# Pairing with exposed strands: a minibinder for a DUF6941 protein

An exposed β-strand poses two chemical problems. Its backbone needs hydrogen-bond partners in register, while its side chains need neighbours of matching shape and charge. The target here, a DUF6941 family protein from Desulfotignum, offered two such strands to a 79-residue minibinder.

Target sequence: MKIAKKIFTLVCDDIRLEIDGKISLMGIQDRDLVVDEIPYILPSLAIMISLEEMQTETSEINVIVKAPKVEAEQLKFVAPPDKAKDDNDAKLLVKLTPFRIKAEGEVKIQIKLPDAKKAITIHSFKIVQSDPLD

Starting binder: ESIDFESPDFGKVPDGDPSGDTTATKKVPDPDDPKKEIEVEIDVRVTVRKIPGADILEVEFDYEDDDGKAKVHMALILN

Here is the predicted structure of the unmutated complex.
Amino acid sequence: MKIAKKIFTLVCDDIRLEIDGKISLMGIQDRDLVVDEIPYILPSLAIMISLEEMQTETSEINVIVKAPKVEAEQLKFVAPPDKAKDDNDAKLLVKLTPFRIKAEGEVKIQIKLPDAKKAITIHSFKIVQSDPLD
Amino acid sequence: ESIDFESPDFGKVPDGDPSGDTTATKKVPDPDDPKKEIEVEIDVRVTVRKIPGADILEVEFDYEDDDGKAKVHMALILN
């Protein structure tokens, strides 16, 4: 099952909606998240999910953030069905404040539709503790 | 274990910046049977902002758990 023709996902330190409707992304992650101690508290973690040409009739999209040894965050976005019929594109923004790191491992960002049997992993990155002498 | 947040329906949000108290659902191990999960509700402050003339809905959940204060910010942007 295909959610959208294109899915584009960025993870960053912070997201802000500007007055003119533009989106500012600060501190984009392009590699493993390296911390020098665990547990660690990241002041915020932000996620932008861009869905181009949505291929579903549903008005609900569940975003799931799974991280090692912490509660999964399940975030349900609800859109009006009539307006979703005319619009093919959507952006989902998520900001977790703070983001708590309790263990090394893989962080997964998933989307689940109500009719789907399984969630789809759309992005992942690793949390890695650095060596003390690096 | 999980914590579930649901945004309000975009079409049912009044204009302005409503806020209020509600609950979110947290799934935790059953203290009597750790192989099972139970749902517990936690108190949450919700703030909603619907931007007039734009297809943007912003929702902020403010809550506190055993680890301290936390926020979840969600935004839905439609073309």

The binder's first strand paired with target A72 to K76, and its last strand with target K91 to T97. All structures were computed, and every change in binding reflects a model's assessment of the interface rather than a measurement. Each step mutated the template, the best binder so far, and was judged against it.

## The last strand and the flanking contacts

According to the structural model, the first step, A75L with L76F, left binding essentially unaffected. Binder L75 kept the alanine's contacts with target L93 and also reached L17. Binder F76 touched target F77, V78, A79 and L92, where leucine had met only A79. The extra nonpolar contact brought no evident benefit, and the template stayed.

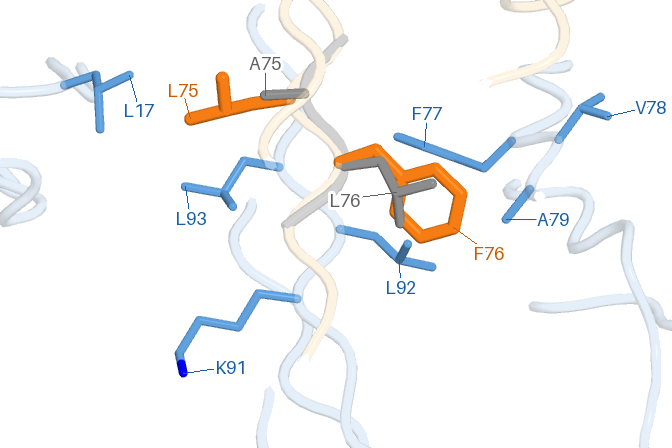
A75L and L76F near target L17, F77, A79 and L93, with old side chains in gray, new ones in orange and target residues in blue. Dashes in these pictures mark polar contacts in a single prediction; the text counts only contacts that most of the models share.

Predicted affinity increased following K26R with A75V, and this variant became the template. Arginine retained the lysine's salt bridge to target E71, and valine retained the alanine's backbone pairing and packing with target L93. The contacts did not explain the gain, although valine's preference for β-strands may have contributed.

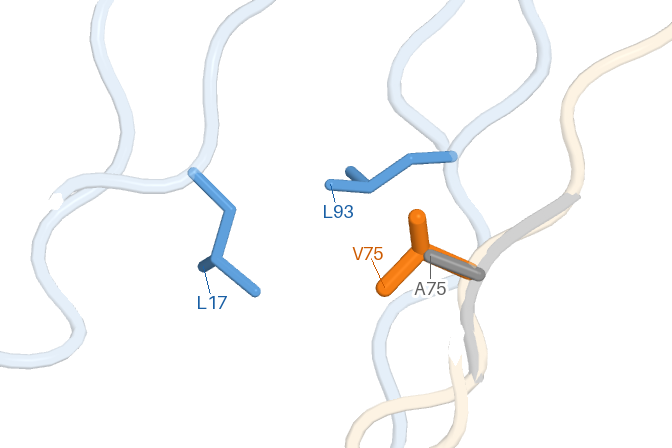
A75V beside target L17 and L93.

Next to the template, the E1D and F10L variant was predicted to bind about equally well, and was set aside. Binder residue 1 remained acidic and still bonded to the backbone of target A72. Loop residue 10 exchanged contact with target A79 for packing on P80 and a backbone bond to V78.

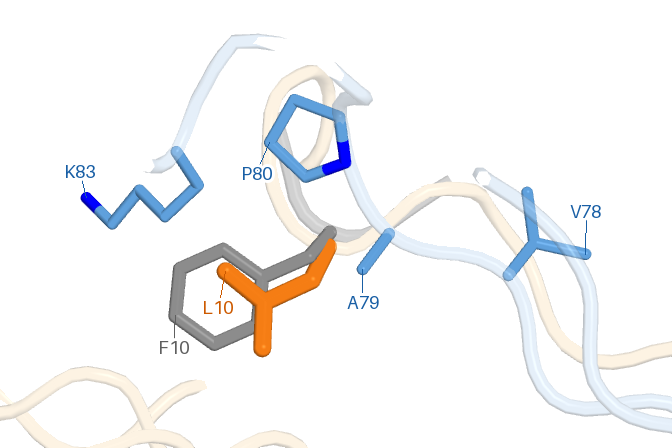
F10L with target V78, A79 and P80.

## The first strand and its neighbours

The modelled affinity conferred by S2A with E6Q trailed that of the template. Alanine still touched target Q74 but no longer A72. Glutamine escaped a nearby like charge, target E60, but gave up the salt bridge to target K76, a plausible cost.

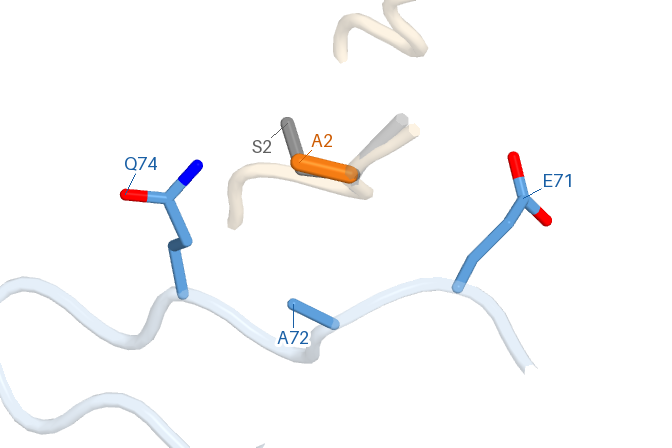
S2A near target A72 and Q74.

In the model, D4V with S7I made little difference to binding, and neither was kept. Valine extended its packing from target Q74 to K76, while isoleucine preserved the serine's backbone bond and added contact with K76 and F77. Binder E6 lost its salt bridge, which may have offset the added packing.

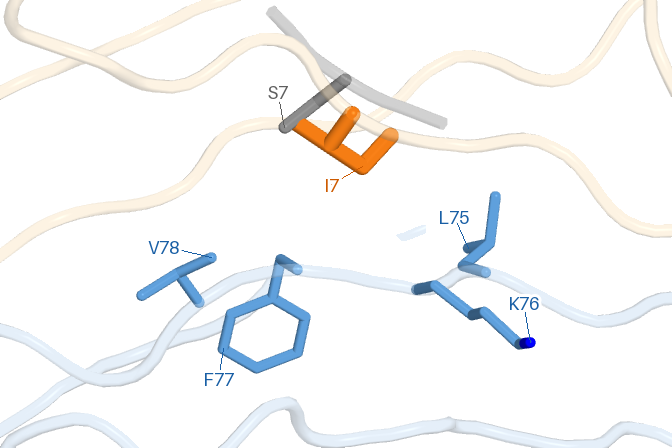
S7I alongside target K76 and F77.

After R26N with I77V, computed affinity decreased. Asparagine, short and neutral, lost the arginine's hold on target E71. On the last strand, valine still paired with target K91 but no longer reached I23 or L93. Either loss could have been responsible.

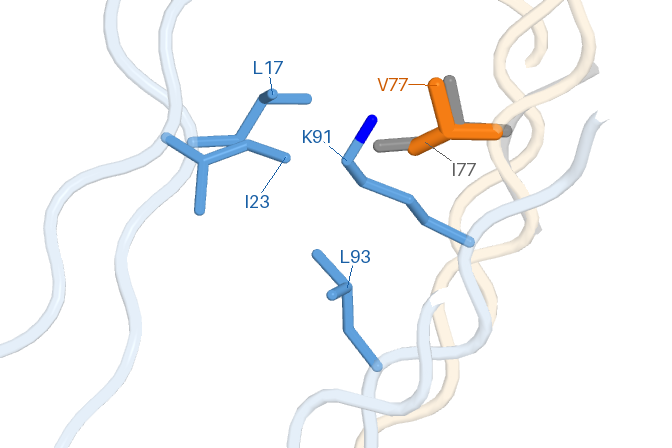
I77V with target I23, K91 and L93.

The D9S and R26H variant was also predicted to bind worse than the template. Serine only grazed target V78, against which the loop aspartate had rested. Histidine hydrogen-bonded to target E71, but this largely neutral side chain was probably a poor substitute for a salt bridge.

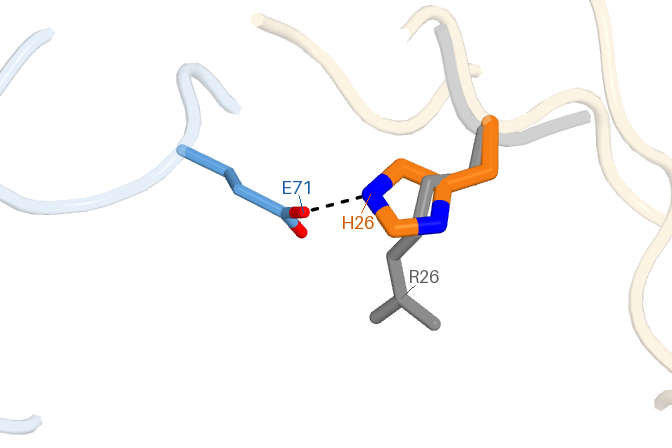
R26H facing target E71.

With S2L and F5V, expected affinity fell below the template's. Binder F5 had lain against target L75 and paired with the backbone of Q74 and K76; valine merely brushed K76. Leucine lost the serine's packing, and the backbone bonds to target A72 disappeared, suggesting that the first strand had come loose.

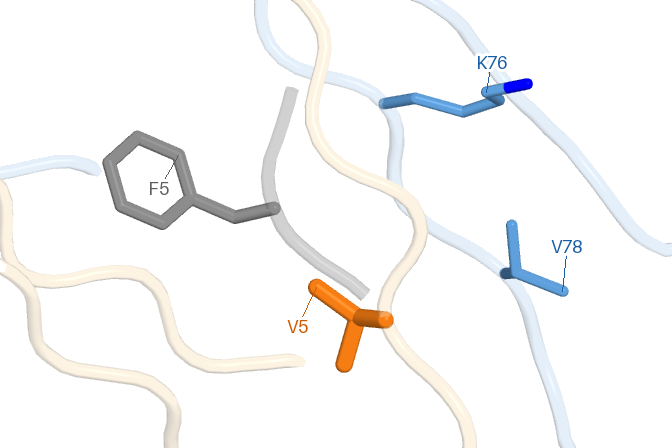
F5V near target K76 and V78, with the old binder laid onto the new pose.

According to the model, E1L with Y63F decreased binding. Binder residue 1 bonded to target E71 instead of A72, and binder I3 lost its own bond to A72. Phenylalanine, lacking the tyrosine's hydroxyl, gave up a marginal contact with target E73. Disturbed pairing at the strand's tip was one possible cause.

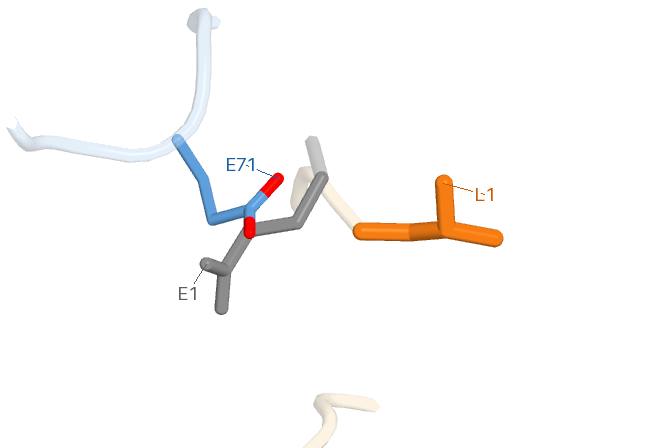
E1L beside target E71.

Predicted affinity declined following F5N with N79Y. Asparagine kept the backbone pairing and touched target L75, but a small polar amide presumably covered that leucine less well than a phenyl ring. The terminal tyrosine kept contact with target D89, added A90 and hydrogen-bonded to K91, without rescuing the pair.

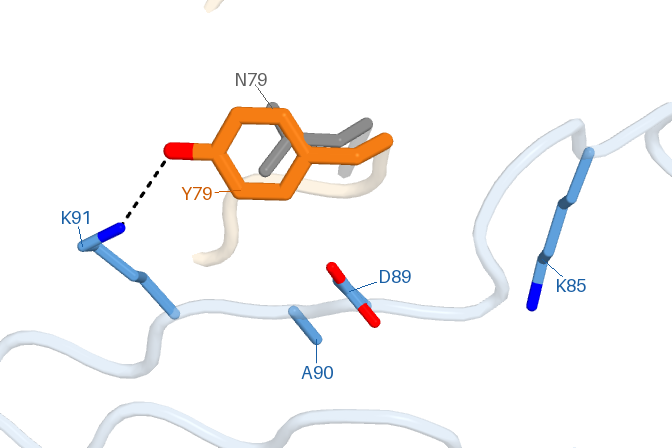
N79Y with target D89, A90 and K91.

Against the template, the I3Y and E6D variant bound worse in the prediction. Aspartate preserved the salt bridge to target K76. Tyrosine retained the backbone bond to target Q74 but lost the isoleucine's pairing with A72 and packing on E73, which made it the likelier culprit.

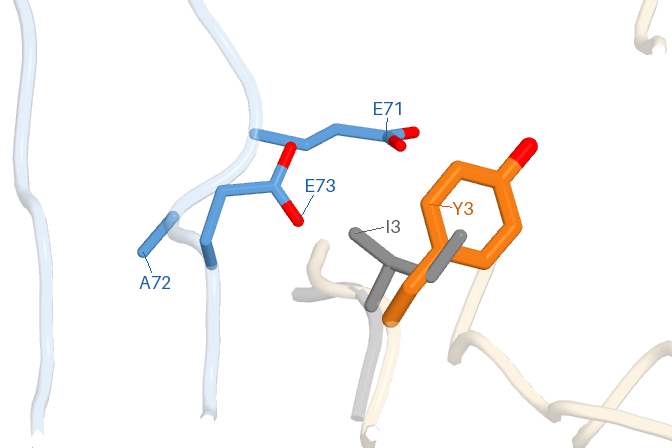
I3Y near target E71, A72 and E73.

## Where the two strands meet

The computed affinity conferred by H73I with M74V trailed the template's. Isoleucine paired with and lay against target K95, as histidine had, and valine touched target L75 and F77, as methionine had. These contacts offered no clear explanation, though the shorter valine may have filled the space less well.

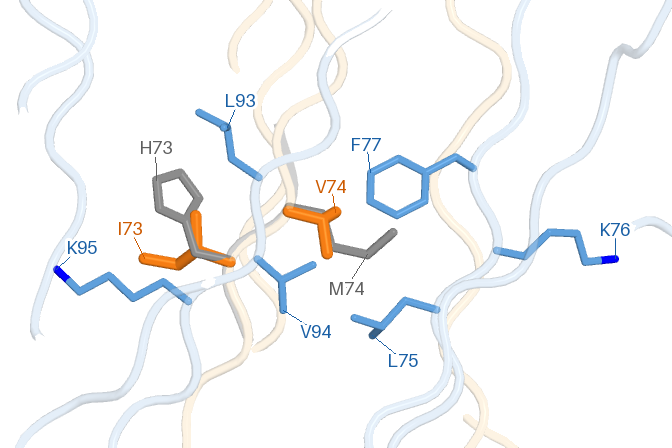
H73I and M74V with target L75, F77 and K95.

The model indicated that F5K with M74L weakened binding. Lysine kept its backbone pairing and formed a salt bridge to target E73, while leucine added target V94 to the methionine's contacts. However, binder I3 lost contact with target A72 and E73. Every replacement of binder F5 had accompanied a predicted loss, suggesting a role for the ring, though none was tested alone.

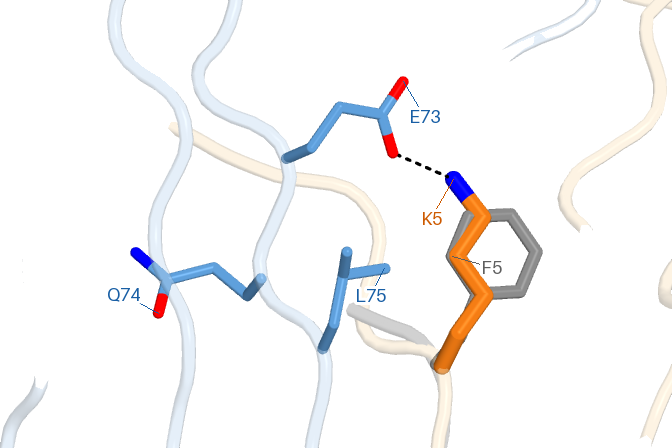
F5K beside target E73, Q74 and L75.

Modelled affinity was roughly maintained following D67E with V75L, so the template stood. The longer loop acid formed salt bridges to both target R100 and K102, where aspartate had bridged only K102. Leucine met target L93 just as valine had, again suggesting that binder position 75 tolerated extra bulk.

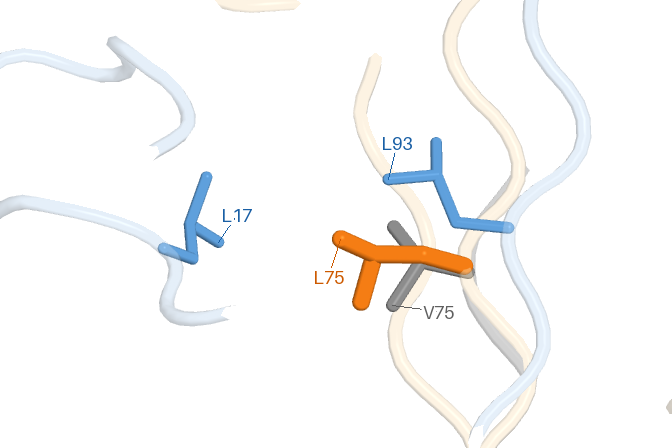
V75L with target L17 and L93.

## Strand ends and adjoining loops

Next to the template, the D4S and S7G variant was predicted to bind better, and it replaced the template. Serine made less contact with target Q74 than aspartate had, and glycine kept the backbone bond to target K76. Nearby, binder E6 gained contact with target V78, and binder M74 and L76 with target K76 and F77, respectively. Glycine's flexibility may have let the strands settle, but its effect was not isolated.

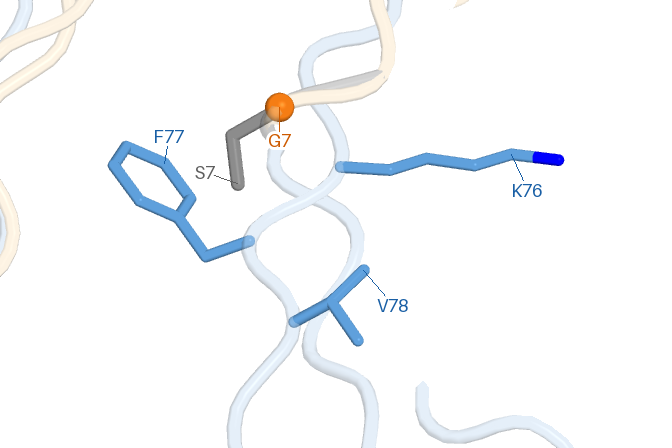
S7G alongside target K76, F77 and V78.

The predicted affinity conferred by E1G, P18K and A54L exceeded that of the template, and all three were carried forward. Glycine kept the backbone bond to target A72 while removing an acid near target E71. Binder residue 18 had no steady target contact before or after, and binder L54 newly skimmed target I19 to G21. Elsewhere, binder Y63 hydrogen-bonded to target E73 and binder D65 formed a salt bridge with R100. Relief of charge repulsion was one possible contribution.

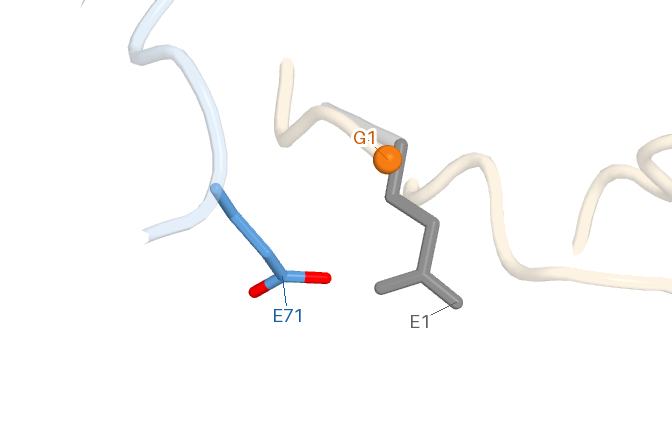
E1G near target E71.

According to the structural model, G1E with R26F decreased binding. The restored glutamate sat against the like-charged target E71, while phenylalanine touched E71 without the arginine's salt bridge. Both mutations seemed ill suited to this acidic site, and the recent bonds from binder Y63 and D65 also vanished.

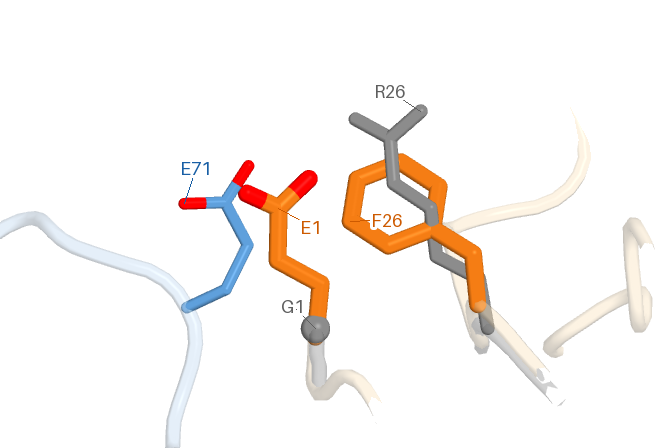
G1E and R26F around target E71.

Computed affinity dropped sharply following I3Y, D9L and V72H. Tyrosine hydrogen-bonded to target E73 but lost the isoleucine's backbone pairing, while leucine simply kept the aspartate's contact with target V78. Binder V72 had packed against target L75 and L96; histidine gave up L75 and bonded to E73 and the T97 backbone. Binder G1 and G7 also lost their backbone bonds, so the new polar contacts apparently could not compensate for an unravelling strand pair.

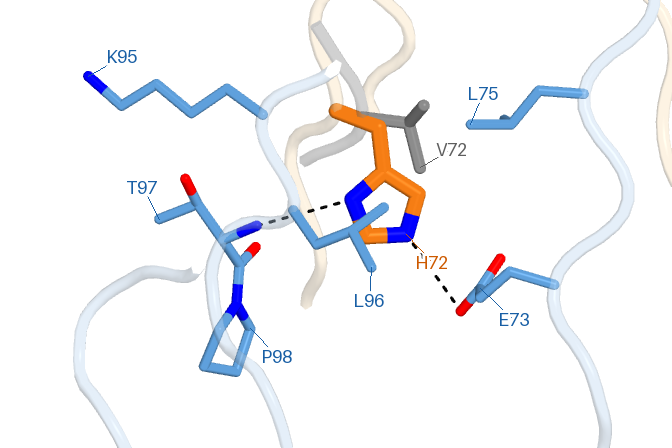
V72H among target E73, L75, L96 and T97.

## What the site asks of a binder

The best design carried E1G, D4S, S7G, P18K, K26R, A54L and A75V. It was predicted to bind far better than the starting binder, with a confidently modelled interface.

Final binder: GSISFEGPDFGKVPDGDKSGDTTATRKVPDPDDPKKEIEVEIDVRVTVRKIPGLDILEVEFDYEDDDGKAKVHMVLILN

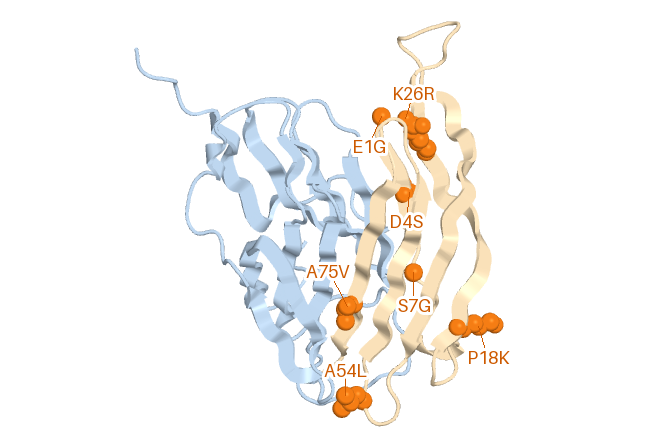
The final complex, with the target in pale blue, the binder in pale orange and side chains that differ from the start as orange spheres.

Because mutations came in groups, the preferences of single positions remained inferences. The predictions favored intact backbone pairing along both target strands, supported by binder I3 against target E73, F5, V72 and M74 around target L75, and I77 reaching target I23 and L93. Binder position 75 accepted valine or leucine, and small residues suited positions 1, 2, 4 and 7, although 4 and 7 also tolerated branched ones.

Around this core, the predictions favored complementary charge: binder R26 opposite target E71, an acid near target K76, and loop acids facing target R100 and K102. They disfavored a neutral residue at binder position 26, tyrosine at 3, loss of the ring at 5, shortening of 77 and histidine at 72. Additional side-chain contacts were not worth having when strand pairing was lost.